# Fitting a nanobody to the helical face of FliT

This site on the bacterial flagellar protein FliT poses a problem of mixed chemistry. A few aliphatic side chains lie on helices among glutamines and charges of both signs, so a binder has to cover nonpolar surface without stranding the polar groups beside it.

Target sequence: MEDLKQLLLRCEVYLQQGDWDKLTETLNGIGQEHFKKLDLQTAQECLRIIEHLIAEGERARNKLAESLVNLKRFKEGYGI

Starting nanobody (VHH): EVQLVESGGGLVQPGRSLTLSCAASGFTISNNRMGWYRQAPGKQRELVAAILDTATAYADSVKGRFTISRDNAKNSIYLQMNSLRPEDTALYYCAAYVSLSGPYKRYWGQGTQVTVSS

Numbering runs sequentially along each chain and follows no antibody scheme. All structures and binding outcomes here are computed, with no measurement behind them.

At the start, the binder's CDR2 lies against target K5, Q6, L9, E45 and I49, while its framework L47 covers target E12, V13 and Q16. CDR1 reaches target E12, Q41 and R48, and CDR3 meets R48 and H52. Each trial mutates the working design, the best so far, and is compared with it.

## 1. Y104F

Binder Y104, in CDR3, rests against target R48, and Y104F removes its hydroxyl. Predicted binding is weaker, so tyrosine stays. The variant cannot be placed reliably, leaving its contacts unknown, but a polar oxygen may suit the neighborhood of R48 better than a bare ring.

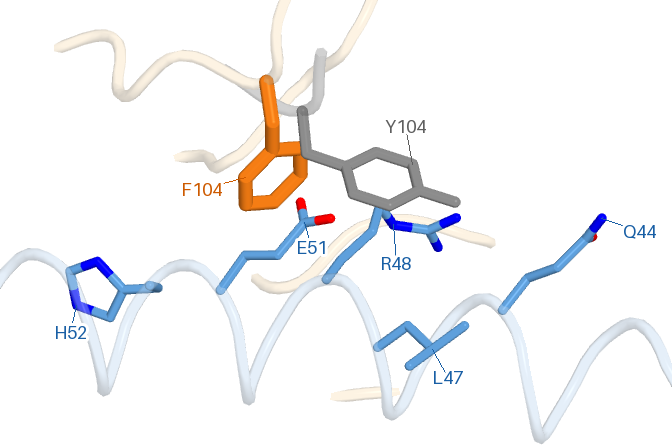
Y104F, with the old side chain in gray, the new one in orange, and target Q44, L47, R48, E51 and H52 in blue. These views use one predicted model apiece and draw its polar contacts as dashes; a bond that most other predictions lack is treated as absent in the text.

## 2. T54D

T54D puts an acid at a CDR2 position that has no persistent target contact. The result is a predicted gain, and D54 enters the working design. It makes no steady contact either, but binder R33 now touches target L9, binder Y104 hydrogen bonds to R48, and binder L47 gains a backbone hydrogen bond with Q17. Binder N31 loses its backbone bond with R48, and binder L52 leaves I49. Longer-range attraction to target K5 is one possible cause.

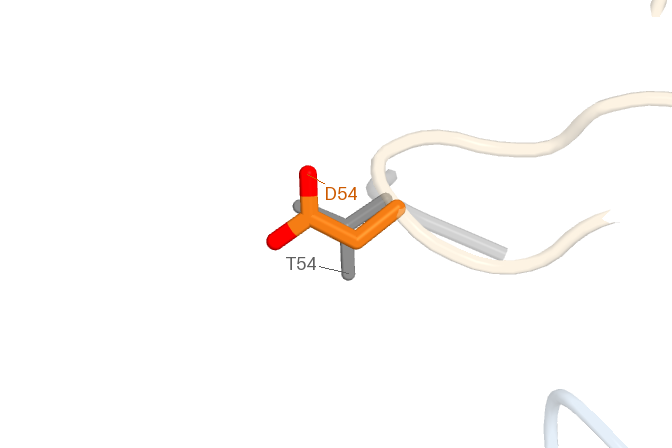
T54D, with no target residue near enough to be drawn.

## 3. R33I

Binder R33 in CDR1, which paired with target E12 in the starting model, now lies against L9 and I49. R33I is expected to reduce affinity sharply and is dropped. No dependable pose emerges. Isoleucine is hydrophobic but presumably lacks the reach and charge this position needs.

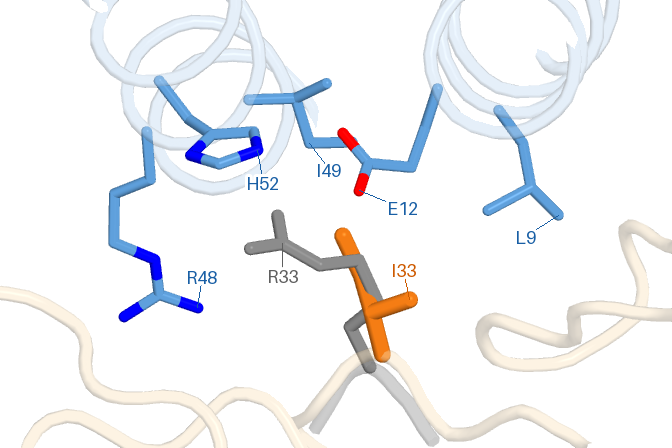
R33I with target L9, E12, R48, I49 and H52.

## 4. K105Y

K105Y replaces a CDR3 lysine that makes no lasting contact with FliT. Predicted affinity is lower, and lysine is retained. The tyrosine also finds no partner. Binder D54 gains a salt bridge to target K5, but binder L47 and A59 lose contacts with Q17, and binder A50 with L9, suggesting an indirect effect on seating.

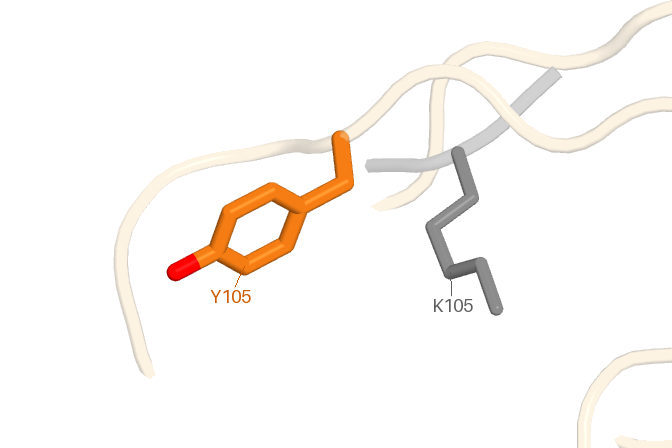
K105Y, with no target residue within drawing range.

## 5. D54S

D54S removes the new CDR2 charge, which has no steady partner in the working design. A large predicted loss follows, so aspartate stays. The binding geometry becomes uncertain. Both serine and threonine fare worse than aspartate, consistent with a useful charge near target K5, although contacts do not explain the size of this loss.

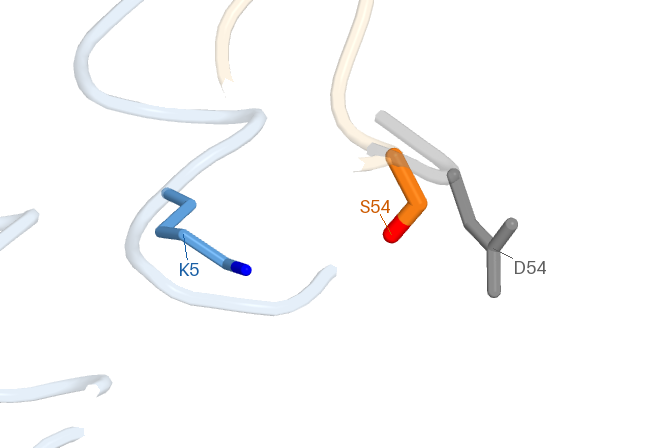
D54S with target K5.

## 6. A57R

Binder A57 in CDR2 sits against target L9 and R10, and A57R makes it long and cationic. This is predicted to impair binding severely and is not kept. The model finds no convincing placement. Crowding and repulsion from R10 are both plausible causes.

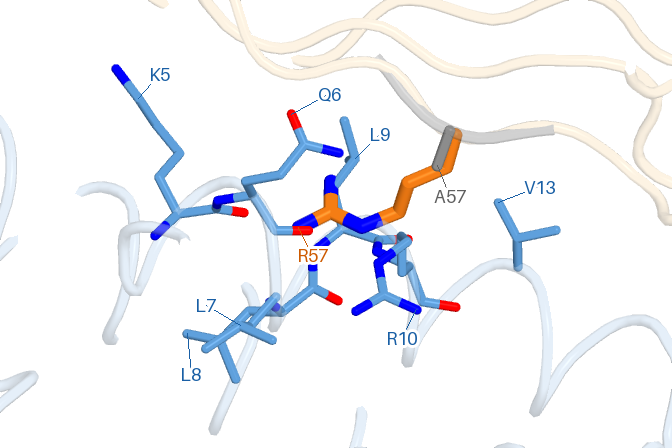
A57R laid onto the earlier design's pose, with target K5, Q6, L7, L8, L9, R10 and V13.

## 7. A50V

A50V enlarges another CDR2 alanine that touches target L9. Predicted binding is stronger, and the mutation is carried forward. Valine still meets L9, probably filling the space beside it more completely. Contacts with target Q17 also rearrange: binder D60 gains a backbone hydrogen bond, while binder L47 loses one and A59 no longer touches it.

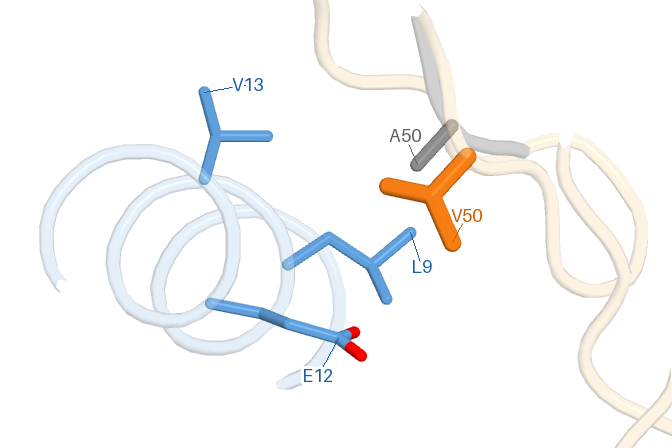
A50V with target L9, E12 and V13.

## 8. Y104E

Binder Y104 both leans on target R48 and hydrogen bonds to it, and Y104E exchanges its ring for a carboxylate. The mutation is expected to enhance affinity and joins the working design. E104 forms a salt bridge with R48, which also gains a hydrogen bond with binder N32 and a backbone one with binder Y97. The order of glutamate, tyrosine, then phenylalanine suggests that polar pairing matters more here than aromatic surface.

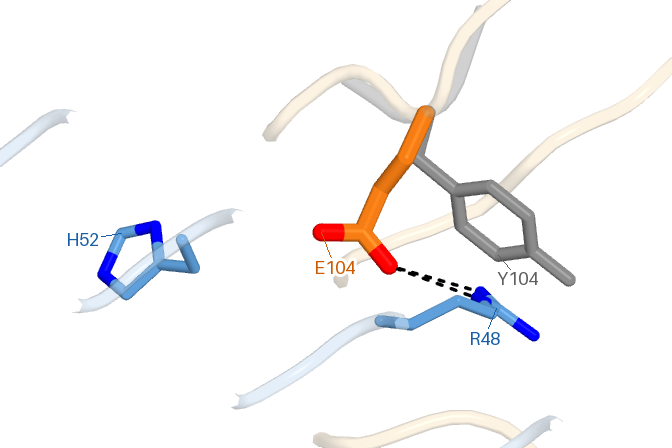
Y104E with target R48 and H52.

## 9. N31G

N31G removes a CDR1 side chain that rests on target Q41. Predicted affinity is essentially unchanged, and asparagine stays. Glycine only grazes target Q41, E45 and R48, so the original contact seems to contribute little.

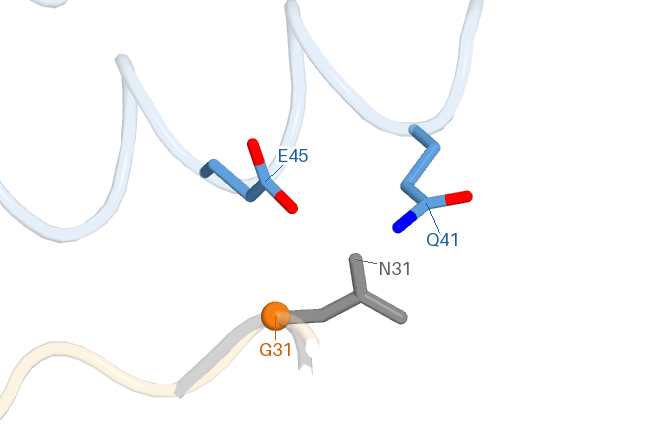
N31G with target Q41 and E45.

## 10. N31Y

N31Y replaces the same asparagine beside target Q41 with a large ring. There is no clear predicted gain or loss, and the working design stands. Tyrosine contacts Q41 and E45 and makes a backbone hydrogen bond with R48. At this apparently tolerant position, added contacts bring no evident advantage.

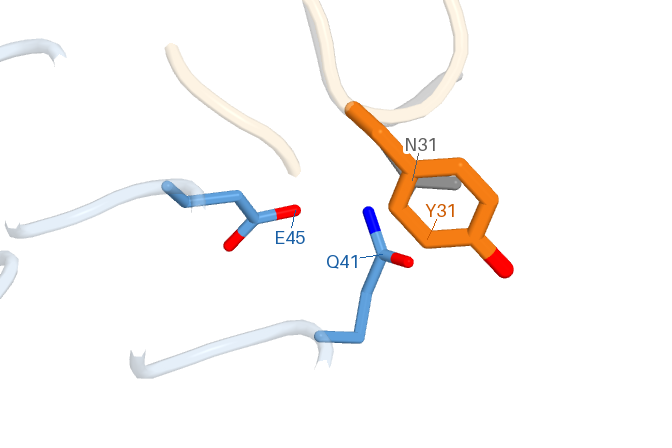
N31Y with target Q41 and E45.

## 11. R33V

Binder R33 now lies along target L9, E12 and I49 and forms a salt bridge with E12. With R33V, predicted binding is much weaker, so arginine remains. Valine touches target H52 instead, binder E104 also engages H52, and binder Y97 reaches E56, while contacts with target K5, Q16 and Q41 are lost. This looks like a shifted pose, implying that arginine helps set the binder's register on the helices.

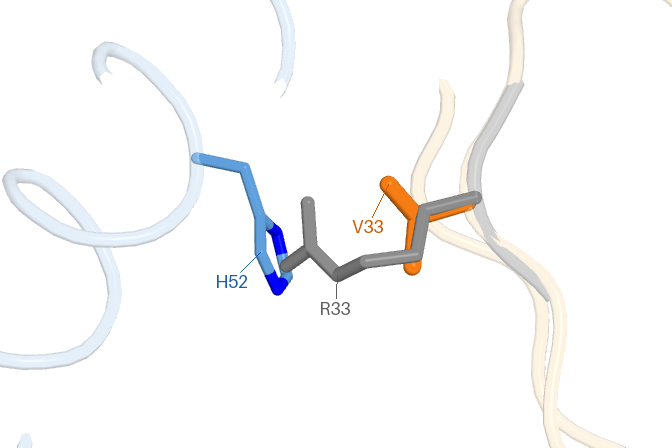
R33V with target H52, the old binder laid onto the new pose.

## 12. Y58L

Y58L changes a CDR2 residue that only brushes target V13. Predicted binding holds about level, and the mutation is not adopted. Leucine is just as marginal a contact, though binder D60 gains a hydrogen bond to target Q17. Neither side chain appears to bear much of the interface.

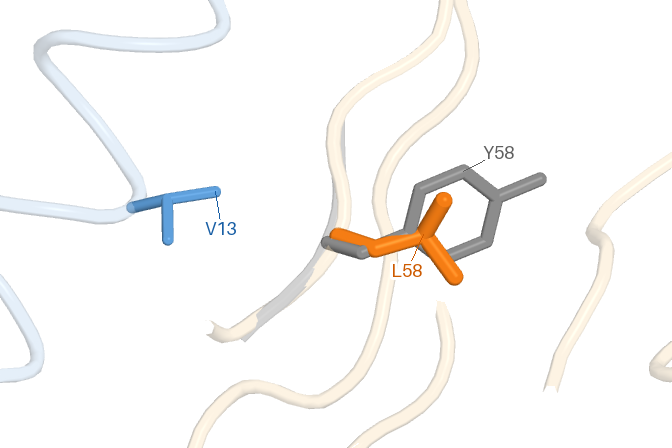
Y58L with target V13.

## 13. I29F

Binder I29 in CDR1 has no consistent contact with the target, and I29F makes it bulkier. The outcome is a predicted loss, so isoleucine is kept. Phenylalanine also stays off the target, but binder N32 and Y97 lose their bonds with R48 and binder L52 leaves I49, while Y97 gains a hydrogen bond to target E12. The ring may disturb the packing that supports CDR1.

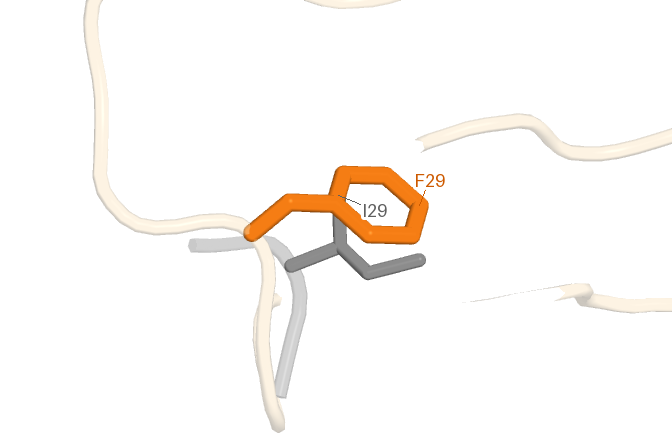
I29F, with no target residue close enough to show.

## 14. L52H

Binder L52 in CDR2 nestles among target K5, L9, E45 and I49. L52H makes predicted affinity far lower and is discarded. Histidine keeps all these neighbors except I49, while binder N31 loses target Q41 and binder N32 and Y97 lose their bonds with R48. A flat, polar ring probably fits this aliphatic patch poorly.

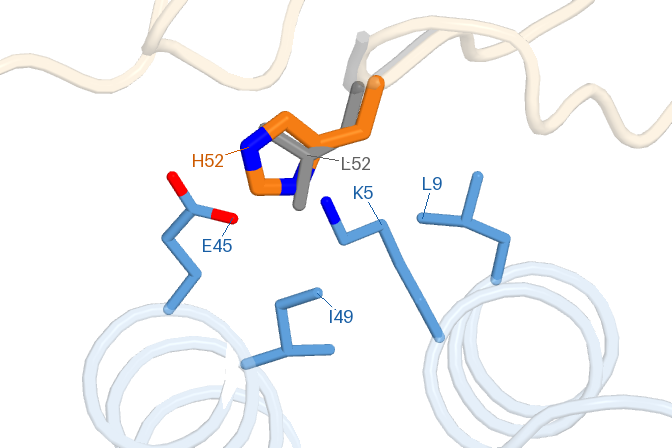
L52H with target K5, L9, E45 and I49.

## 15. R33K

R33K preserves the positive charge of the binder residue that pairs with target E12 and touches L9 and I49. It is predicted to impair binding greatly, and arginine stays. With no trustworthy pose, the reason is an inference: charge alone seems insufficient without arginine's length and planar, hydrogen-bonding guanidinium.

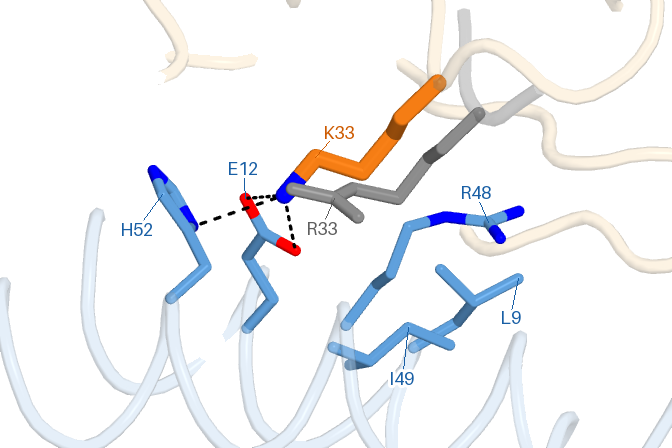
R33K with target L9, E12, R48, I49 and H52.

## 16. R33S

R33S puts a short, polar side chain in place of that same arginine against target L9, E12 and I49. The predicted loss is large, and the working design is unchanged. The complex is too uncertain to assign contacts, but serine can presumably replace neither the salt bridge nor the packing.

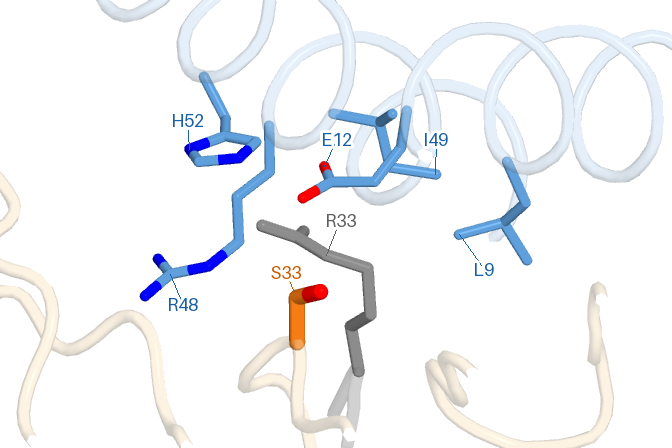
R33S with target L9, E12, R48, I49 and H52.

## 17. L52I

L52I moves the branch point of the binder leucine that touches target K5, L9, E45 and I49. Predicted affinity is about the same, and leucine is retained. Isoleucine keeps all but I49, and binder R45 loses a backbone hydrogen bond with target Q16. Histidine also lost I49, so its much poorer result more likely reflects polarity or shape than that missing contact.

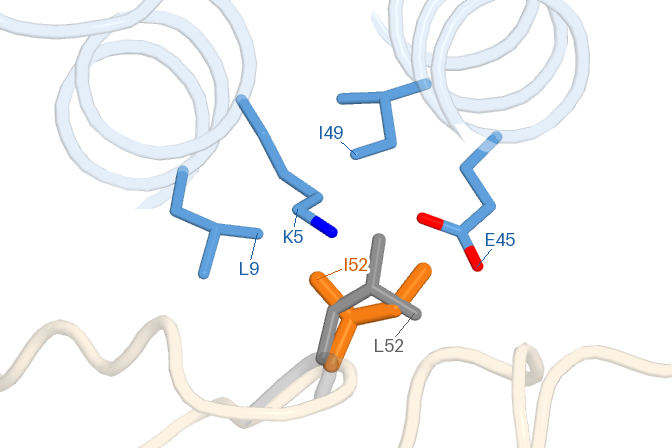
L52I with target K5, L9, E45 and I49.

## What FliT wants from a binder

The best design is A50V+T54D+Y104E, with a confidently modelled interface and much stronger predicted binding than the starting nanobody.

Final sequence: EVQLVESGGGLVQPGRSLTLSCAASGFTISNNRMGWYRQAPGKQRELVAVILDDATAYADSVKGRFTISRDNAKNSIYLQMNSLRPEDTALYYCAAYVSLSGPEKRYWGQGTQVTVSS

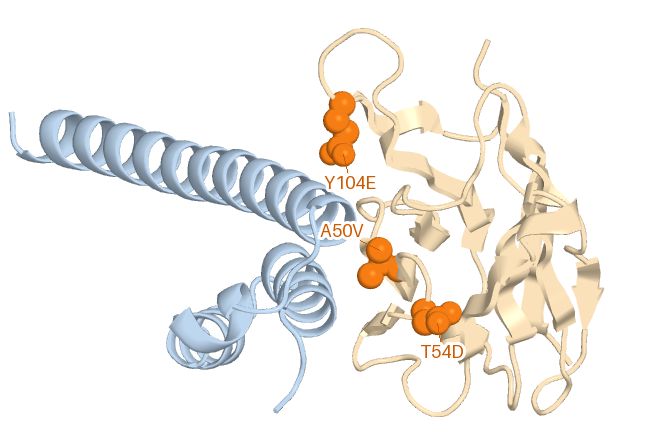
The final complex, with the target pale blue, the binder pale orange, and the side chains changed by A50V+T54D+Y104E as orange spheres.

The predictions favor compact aliphatic side chains around target L9: valine at binder position 50, leucine or isoleucine at 52, and alanine over arginine at 57. Beside them they strongly favor binder R33, which combines nonpolar contact with a salt bridge to target E12 and which even lysine cannot replace.

Around this center, they favor acids near the target's basic residues, with binder E104 pairing directly with R48 and D54 perhaps attracted to K5 from a distance. Binder L47, D53, D60 and Y97 also contact the target, but their preferences are untested. Binder positions 31 and 58 tolerate the changes tried without benefit.

The predictions argue against shortening binder R33, putting a polar ring at 52, adding a bulky cation at 57, or removing the charge at 54. They also disfavor the aromatic replacements tried at 29 and 105, positions that seem to shape the interface without steadily touching FliT.